The target is the RCK C-terminal domain of the uncharacterized transporter BT_1229 from Bacteroides thetaiotaomicron.

Target sequence: KEDIDWNAIDSELISQRIVVTRPELNGKKLGSLRLRNHYGINISRVYRSGVQLLATPELILQLGDRLTVVGEAAAIQNVEKVLGN

Starting binder sequence: SEKESREELNKKRAEIAQIVFDAMIEFLKENPHPTKKELHKAVKEKIKEAMENSPYGFSTKSVKYIKVAVFLKMLEFVEDNGRDDLKYLLLN

Co-folded model of the target and the binder:
Amino acid sequence: KEDIDWNAIDSELISQRIVVTRPELNGKKLGSLRLRNHYGINISRVYRSGVQLLATPELILQLGDRLTVVGEAAAIQNVEKVLGN
Amino acid sequence: SEKESREELNKKRAEIAQIVFDAMIEFLKENPHPTKKELHKAVKEKIKEAMENSPYGFSTKSVKYIKVAVFLKMLEFVEDNGRDDLKYLLLN
Repeated sequence: KEDIDWNAIDSELISQRIVVTRPELNGKKLGSLRLRNHYGINISRVYRSGVQLLATPELILQLGDRLTVVGEAAAIQNVEKVLGN
Repeated sequence: SEKESREELNKKRAEIAQIVFDAMIEFLKENPHPTKKELHKAVKEKIKEAMENSPYGFSTKSVKYIKVAVFLKMLEFVEDNGRDDLKYLLLN
């Protein structure tokens, strides 16, 4: 067994805005990406053309959507690669 | 083998996260309006206890994974049970 650095438990959750820029995501349901299960993050807000949309699993993503994600910084970096900038 | 697959490791991490989440629900029944410090202290203590009591060999990376998984489960609980007061305590 490895020694655990328990100070790691004090890492903080942050939020960051990510823009949907990958073409293959246009028209996909937000829930189909399984972002919570796959990356350990939560989506708190979605903005499209200055309007706030409900971040439900049924939301159909469009290029240019701005997602506010919550999680640890490393997890958010991984999600950035999936969504684009 | 010497190395555990990522899928096997994440399944074990998720098991621990569920145990901690269930313990946090019991904590909230007894302490329905904790301070931010009390809530985060409870999560920290329960994660440490659950990981140390488990039969699995976890690394420091597992601590972060499990913490995020617990907090996400708690955010879902907040939403499902109308406890938006707790939402602001869970985020920095």

Every structure, contact and binding outcome described here is a computational prediction, not a measurement.

## Mutant 1: L72S

L72S, in helix 3 of the binder, is expected to enhance affinity. The starting design cannot be placed on the target with confidence, so the contacts of its Leu72 are unknown. In the mutant, Ser72 rests against target Asn42, a strand residue, and forms a hydrogen bond with it. Leucine may be too bulky to let the helix settle against the strand, although this comparison cannot separate the smaller size of serine from its polarity. The mutant becomes the template, the design on which further mutations are made and judged.

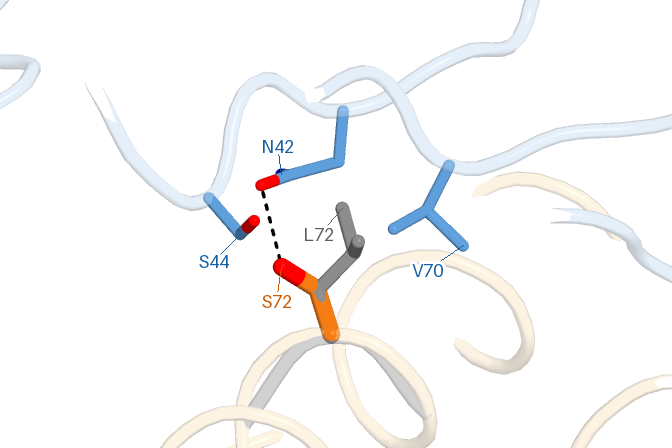
L72S near target Asn42, Ser44 and Val70, with the old binder laid onto the new pose, the old side chain in gray, the new one in orange and target residues in blue. Here and below, any dashes link polar atoms that lie close in one sampled model; the description keeps to bonds found in a majority of the models.

## Mutant 2: K61R and D80E

Together, K61R and D80E in helix 3 are expected to leave affinity about the same. Binder Lys61 only grazes target Asn37, and Arg61 finds no lasting partner. Binder Asp80 forms a salt bridge with target Arg45, which the longer Glu80 preserves. Both mutations conserve charge, and the flexible target arginine appears to accommodate either acid. Neither is carried forward.

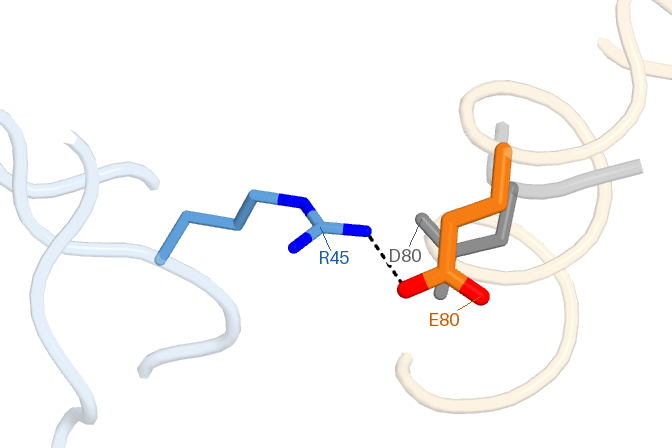
D80E beside target Arg45.

## Mutant 3: R6N

R6N, in helix 1, makes little difference to predicted affinity. Binder Arg6 lies against target Asn37, and the shorter, neutral Asn6 does likewise. That contact evidently needs neither the length nor the positive charge of arginine. The template keeps Arg6.

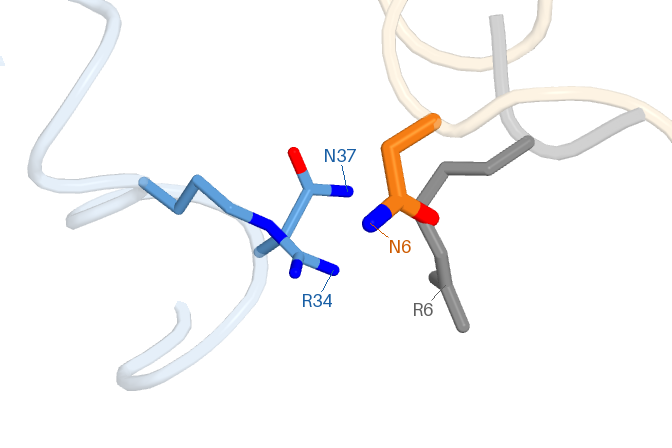
R6N with target Arg34 and Asn37.

## Mutant 4: N92M

With N92M, at the binder's C terminus, affinity is expected to hold steady. Asn92 touches target Glu12 and hydrogen-bonds to it, whereas Met92 makes a hydrogen bond from its backbone to that of target Leu13. The exchange may be roughly even, or this terminal loop position may contribute little. The mutation is set aside.

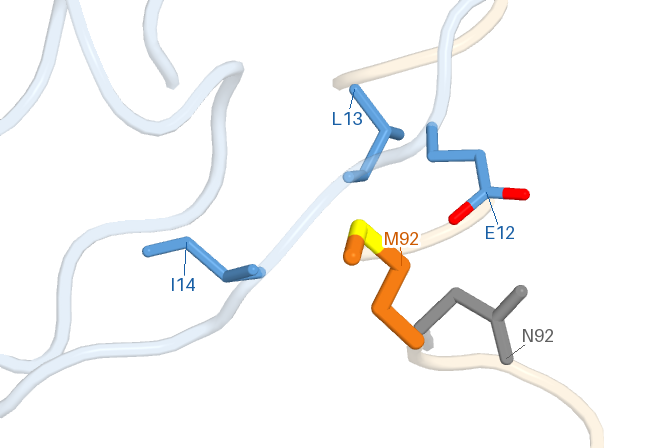
N92M alongside target Glu12, Leu13 and Ile14.

## Mutant 5: R6P and I47K

Combining R6P in helix 1 with I47K in helix 2 gives no appreciable change in expected affinity. Binder Pro6 only brushes target Arg34 and Asn37. Binder Ile47 sits against target Ile9, a hydrophobic pairing that Lys47 replaces with a glancing contact to target Trp6.

The neighbors also rearrange. Binder Lys44 and Val63 leave target Ile9 as binder Lys64 moves against it, and binder Lys67 trades a hydrogen bond to the Ile9 backbone for a salt bridge with target Asp10. These gains may offset the losses, but the two mutations cannot be judged separately. The template is unchanged.

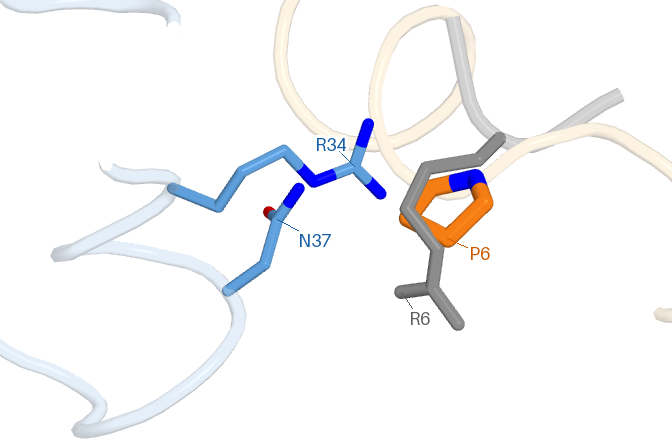
R6P near target Arg34 and Asn37.

## Mutant 6: R6Y

R6Y is expected to neither enhance nor reduce affinity. Like the arginine it replaces, binder Tyr6 leans on target Asn37. The aromatic ring gains no new partner, which suggests that a broad packing surface is of little use here. Arg6 stays in the template.

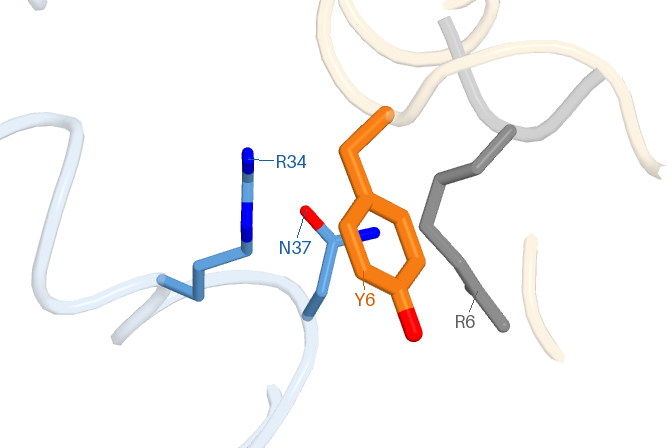
R6Y beside target Arg34 and Asn37.

## Mutant 7: R6E

R6E is expected to enhance affinity. Binder Glu6 keeps the contact that Arg6 makes with target Asn37 and adds a salt bridge to target Arg34. Elsewhere, binder Glu79 gains a hydrogen bond to target Tyr47. Since asparagine and tyrosine remove the positive charge without benefit, the likely cause is the negative charge now facing the target arginine. R6E joins L72S in the template.

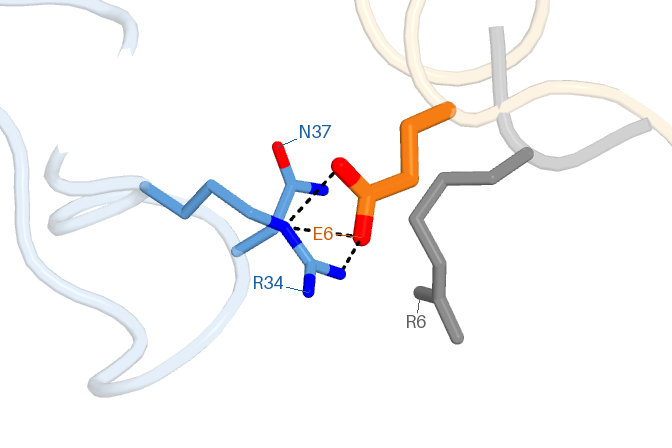
R6E with target Arg34 and Asn37.

## Mutant 8: F27Y

For F27Y, in helix 1, predicted affinity stays close to that of the template. Neither Phe27 nor Tyr27 of the binder makes a persistent contact with the target. The hydrogen bond between binder Glu79 and target Tyr47 disappears at no evident cost, which supports the Arg34 salt bridge as the explanation for the R6E result. Phe27 is retained.

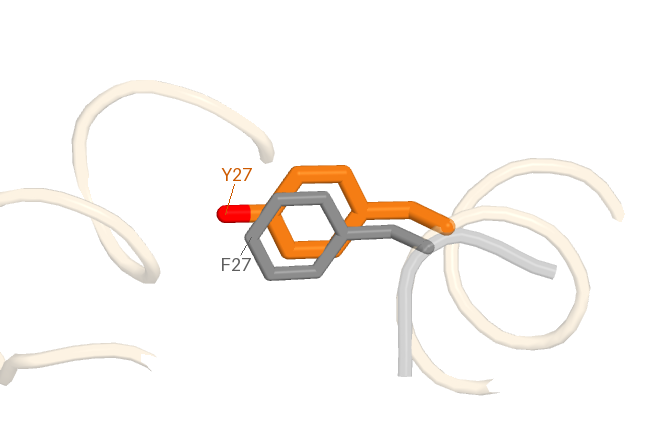
F27Y, with no target residue close enough to be drawn.

## Mutant 9: E52L

E52L, in helix 2, is expected to have little effect on affinity. Binder Glu52 lies against target Trp6, as does Leu52. Leucine might seem a better match for an indole ring, but the methylene groups of glutamate may already supply enough nonpolar surface. The template keeps Glu52.

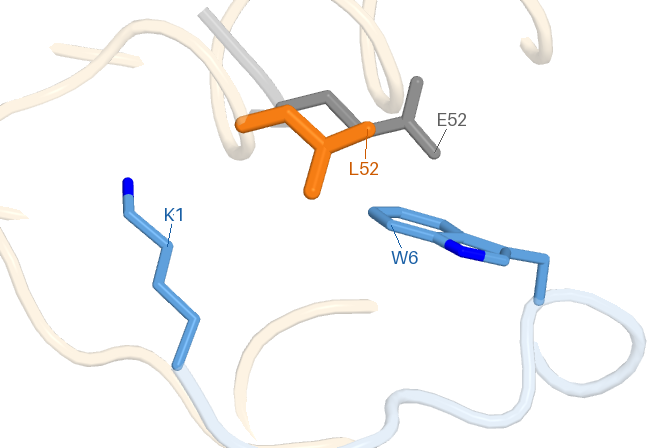
E52L near target Lys1 and Trp6.

## Mutant 10: I47M

I47M leaves expected affinity essentially where it is. Binder Met47 takes over the contact that Ile47 makes with target Ile9. A flexible, unbranched hydrophobic side chain seems to serve about as well as the branched one, and the mutation is not adopted.

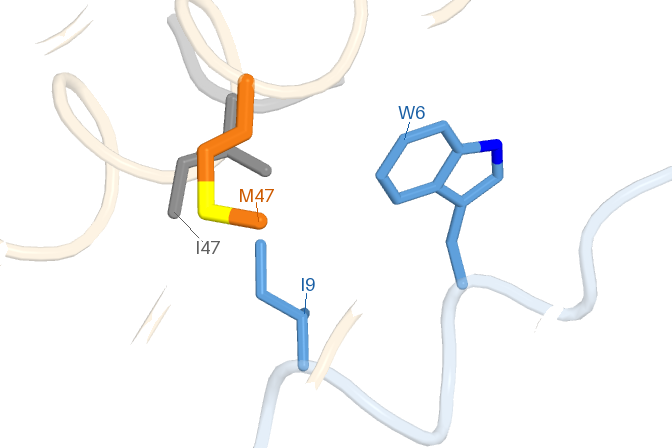
I47M beside target Trp6 and Ile9.

## Mutant 11: E6A

E6A is expected to reduce affinity. Binder Glu6 pairs with target Arg34 and rests on target Asn37, whereas Ala6 loses the salt bridge and scarcely reaches Asn37. Truncation to a methyl group removes both charge and reach. Given the earlier mutants at this position, the charge is probably the greater loss. Glu6 remains in the template.

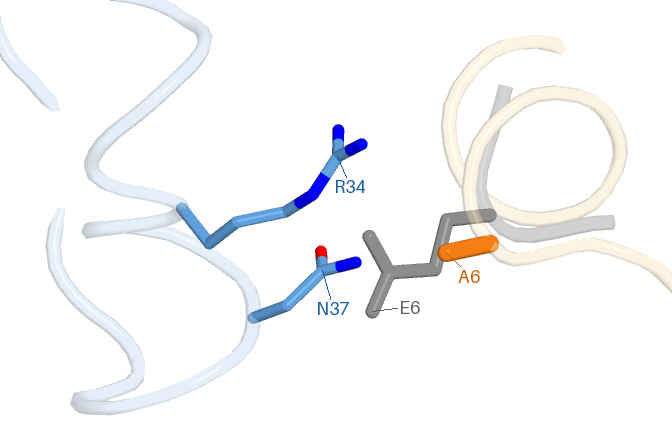
E6A near target Arg34 and Asn37.

## Mutant 12: E6H

With E6H, a reduction in affinity is expected. Binder His6 forms a hydrogen bond to target Asn37 but lacks the salt bridge that Glu6 makes with target Arg34. Binder Lys64 also loses contact with target Ala8, and binder Glu79 its hydrogen bond to target Tyr47. These losses may contribute, but the simplest reading is that a polar, largely neutral side chain cannot stand in for the acid. The template is unchanged.

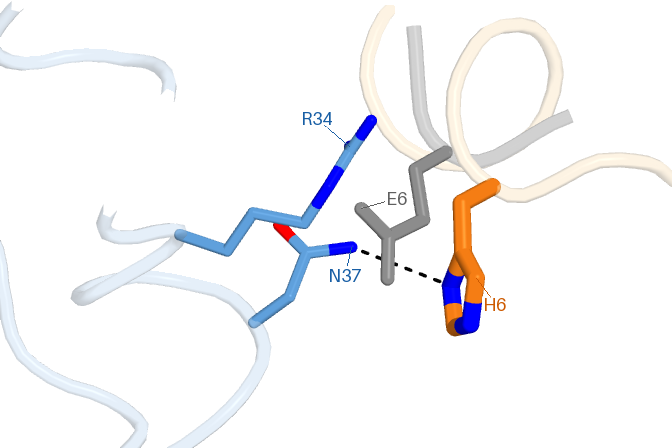
E6H beside target Arg34 and Asn37.

## Mutant 13: K48V

K48V, in helix 2, is predicted to be roughly neutral for affinity. Binder Lys48 and Val48 both sit against target Trp6. As at binder position 52, the tryptophan appears to accept either the aliphatic part of a charged residue or a wholly nonpolar side chain. Lys48 is kept.

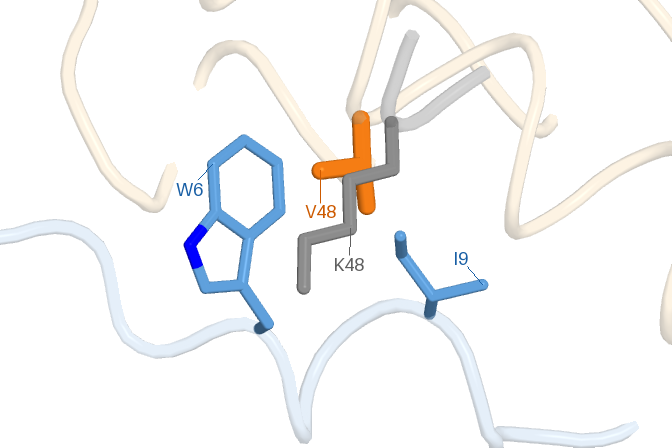
K48V with target Trp6 and Ile9.

## Mutant 14: N10H

From N10H, in helix 1, no clear shift in affinity is expected. Binder Asn10 touches target Arg36 and hydrogen-bonds to target Asn37. His10 keeps the Arg36 contact but loses the hydrogen bond. That bond may be worth little, as is common where water can compete for the same groups. The template retains Asn10.

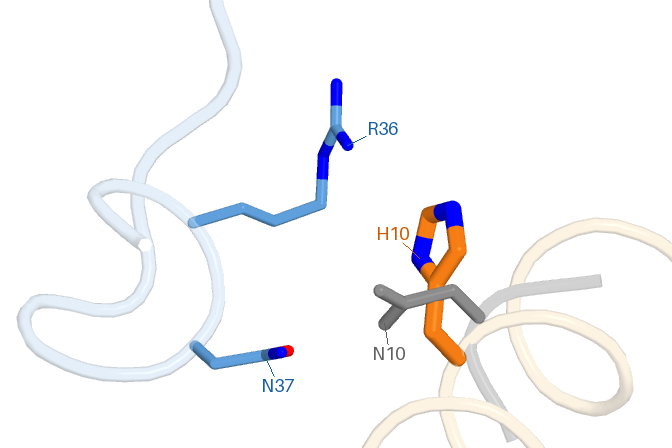
N10H near target Arg36 and Asn37.

## Mutant 15: S54Y

S54Y, in the loop after helix 2, is expected to leave affinity much as it is. Binder Ser54 has a backbone hydrogen bond with target Lys1, while Tyr54 has no stable contact with the target.

Other contacts shift as well. Binder Ile47 leaves target Ile9, and binder Met51 and Glu52 leave target Trp6. Binder Lys44 now lies against Trp6 and hydrogen-bonds to its backbone, and binder Lys3 comes close to the similarly charged target Arg34. The contacts do not readily explain why so much change has so little effect. Ser54 stays.

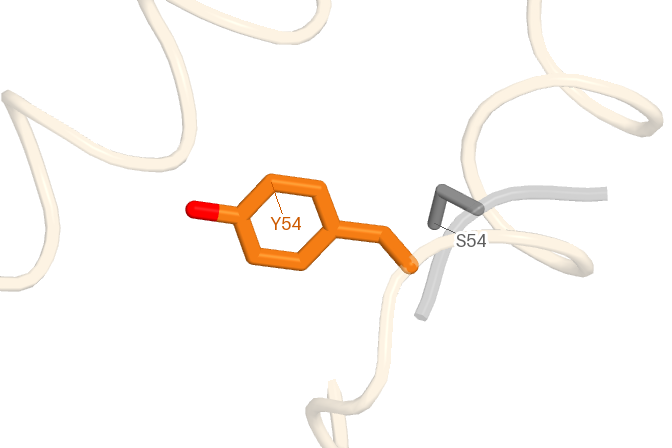
S54Y, with no target residue near enough to be shown.

## Mutant 16: A14D and S72A

A14D in helix 1 and S72A in helix 3 are together expected to enhance affinity greatly. Binder Ala14 has no regular partner, but Asp14 forms a salt bridge with target Arg36. Binder Ala72 gives up the serine's hydrogen bond to target Asn42, yet nestles against target Asn42, Ser44 and Val70 and makes a backbone hydrogen bond with Ser44.

Meanwhile, binder Glu76 gains a salt bridge to target Arg45, and binder Tyr65 leaves target Asn37 and Gly40 to hydrogen-bond with Arg36. Better charge pairing and a closer fit of helix 3 are both plausible causes, and neither mutation is tested alone. The serine hydroxyl is dispensable in this combination, which suggests that L72S helps mainly by removing bulk. Both mutations enter the template.

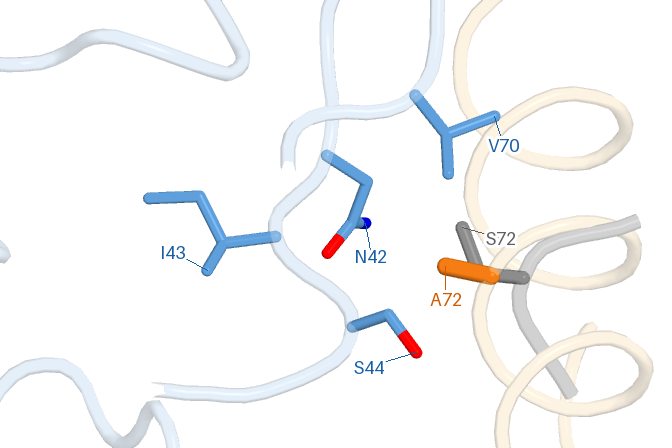
S72A with target Asn42, Ile43, Ser44 and Val70.

## Mutant 17: E76P and L91F

Pairing E76P in helix 3 with L91F in helix 4 is expected to enhance affinity. Binder Pro76 loses the glutamate's salt bridge to target Arg45 and only skims that residue and target Ser44. Binder Leu91 contacts target Leu13 and Ile14, whereas Phe91 lies across target Ile14, Ser15 and Val70.

Binder Tyr65 returns from target Arg36 to Asn37, binder Asn10 settles against Arg36, and binder Ala72 loses its backbone hydrogen bond with target Ser44. The aromatic ring may cover the largely nonpolar strand surface well enough to outweigh the losses. Proline could also alter the local shape of helix 3, so credit belongs to the pair. Both mutations are carried forward.

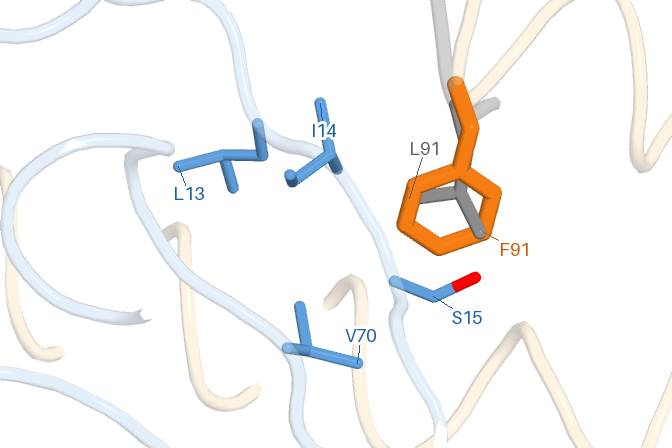
L91F beside target Leu13, Ile14, Ser15 and Val70.

## The resulting design

Mutant 17 is the best design overall. Relative to the start it carries R6E, A14D, L72A, E76P and L91F, which together are expected to enhance affinity greatly, and its interface is predicted with confidence.

Final binder sequence: SEKESEEELNKKRDEIAQIVFDAMIEFLKENPHPTKKELHKAVKEKIKEAMENSPYGFSTKSVKYIKVAVFAKMLPFVEDNGRDDLKYLLFN

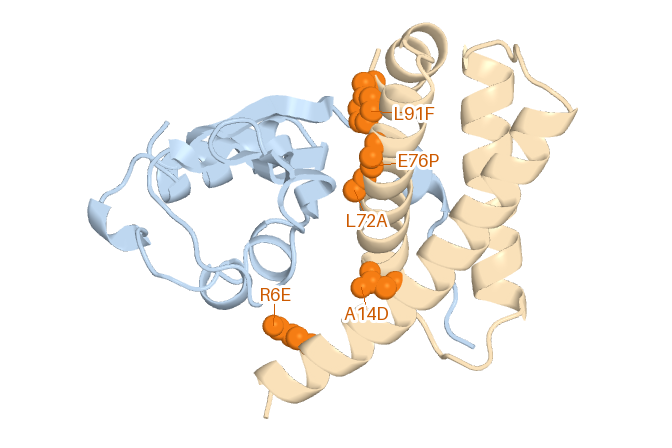
The whole final complex, with the target in pale blue, the binder in pale orange and the side chains that differ from the start as orange spheres.

## What the target asks of a binder

The predictions favor acidic side chains opposite the target's arginines. Binder Glu6 pairs with target Arg34, Asp14 with target Arg36, and Glu79 and Asp80 with target Arg45. The evidence is strongest at position 6, where single mutations isolate the benefit of glutamate. Position 80 appears to accept either acid.

Against the target's strands, the predictions favor close, mostly nonpolar packing. Binder position 72 suits a small residue, with alanine fitting against target Asn42, Ser44 and Val70. Binder Val68 and Phe71 cover target Leu13, and binder Phe91, favored in combination with Pro76, reaches target Ile14 and Val70.

Target Trp6 and Ile9 form a more permissive patch, covered by binder Lys44, Ile47, Lys48, Met51, Glu52, Val63 and Lys67. Side chains with some aliphatic surface seem to suffice, and making position 48 or 52 more hydrophobic brings no predicted gain. The choices the predictions argue against are a bulky residue such as leucine at binder position 72 and a neutral or positive side chain at binder position 6, facing target Arg34.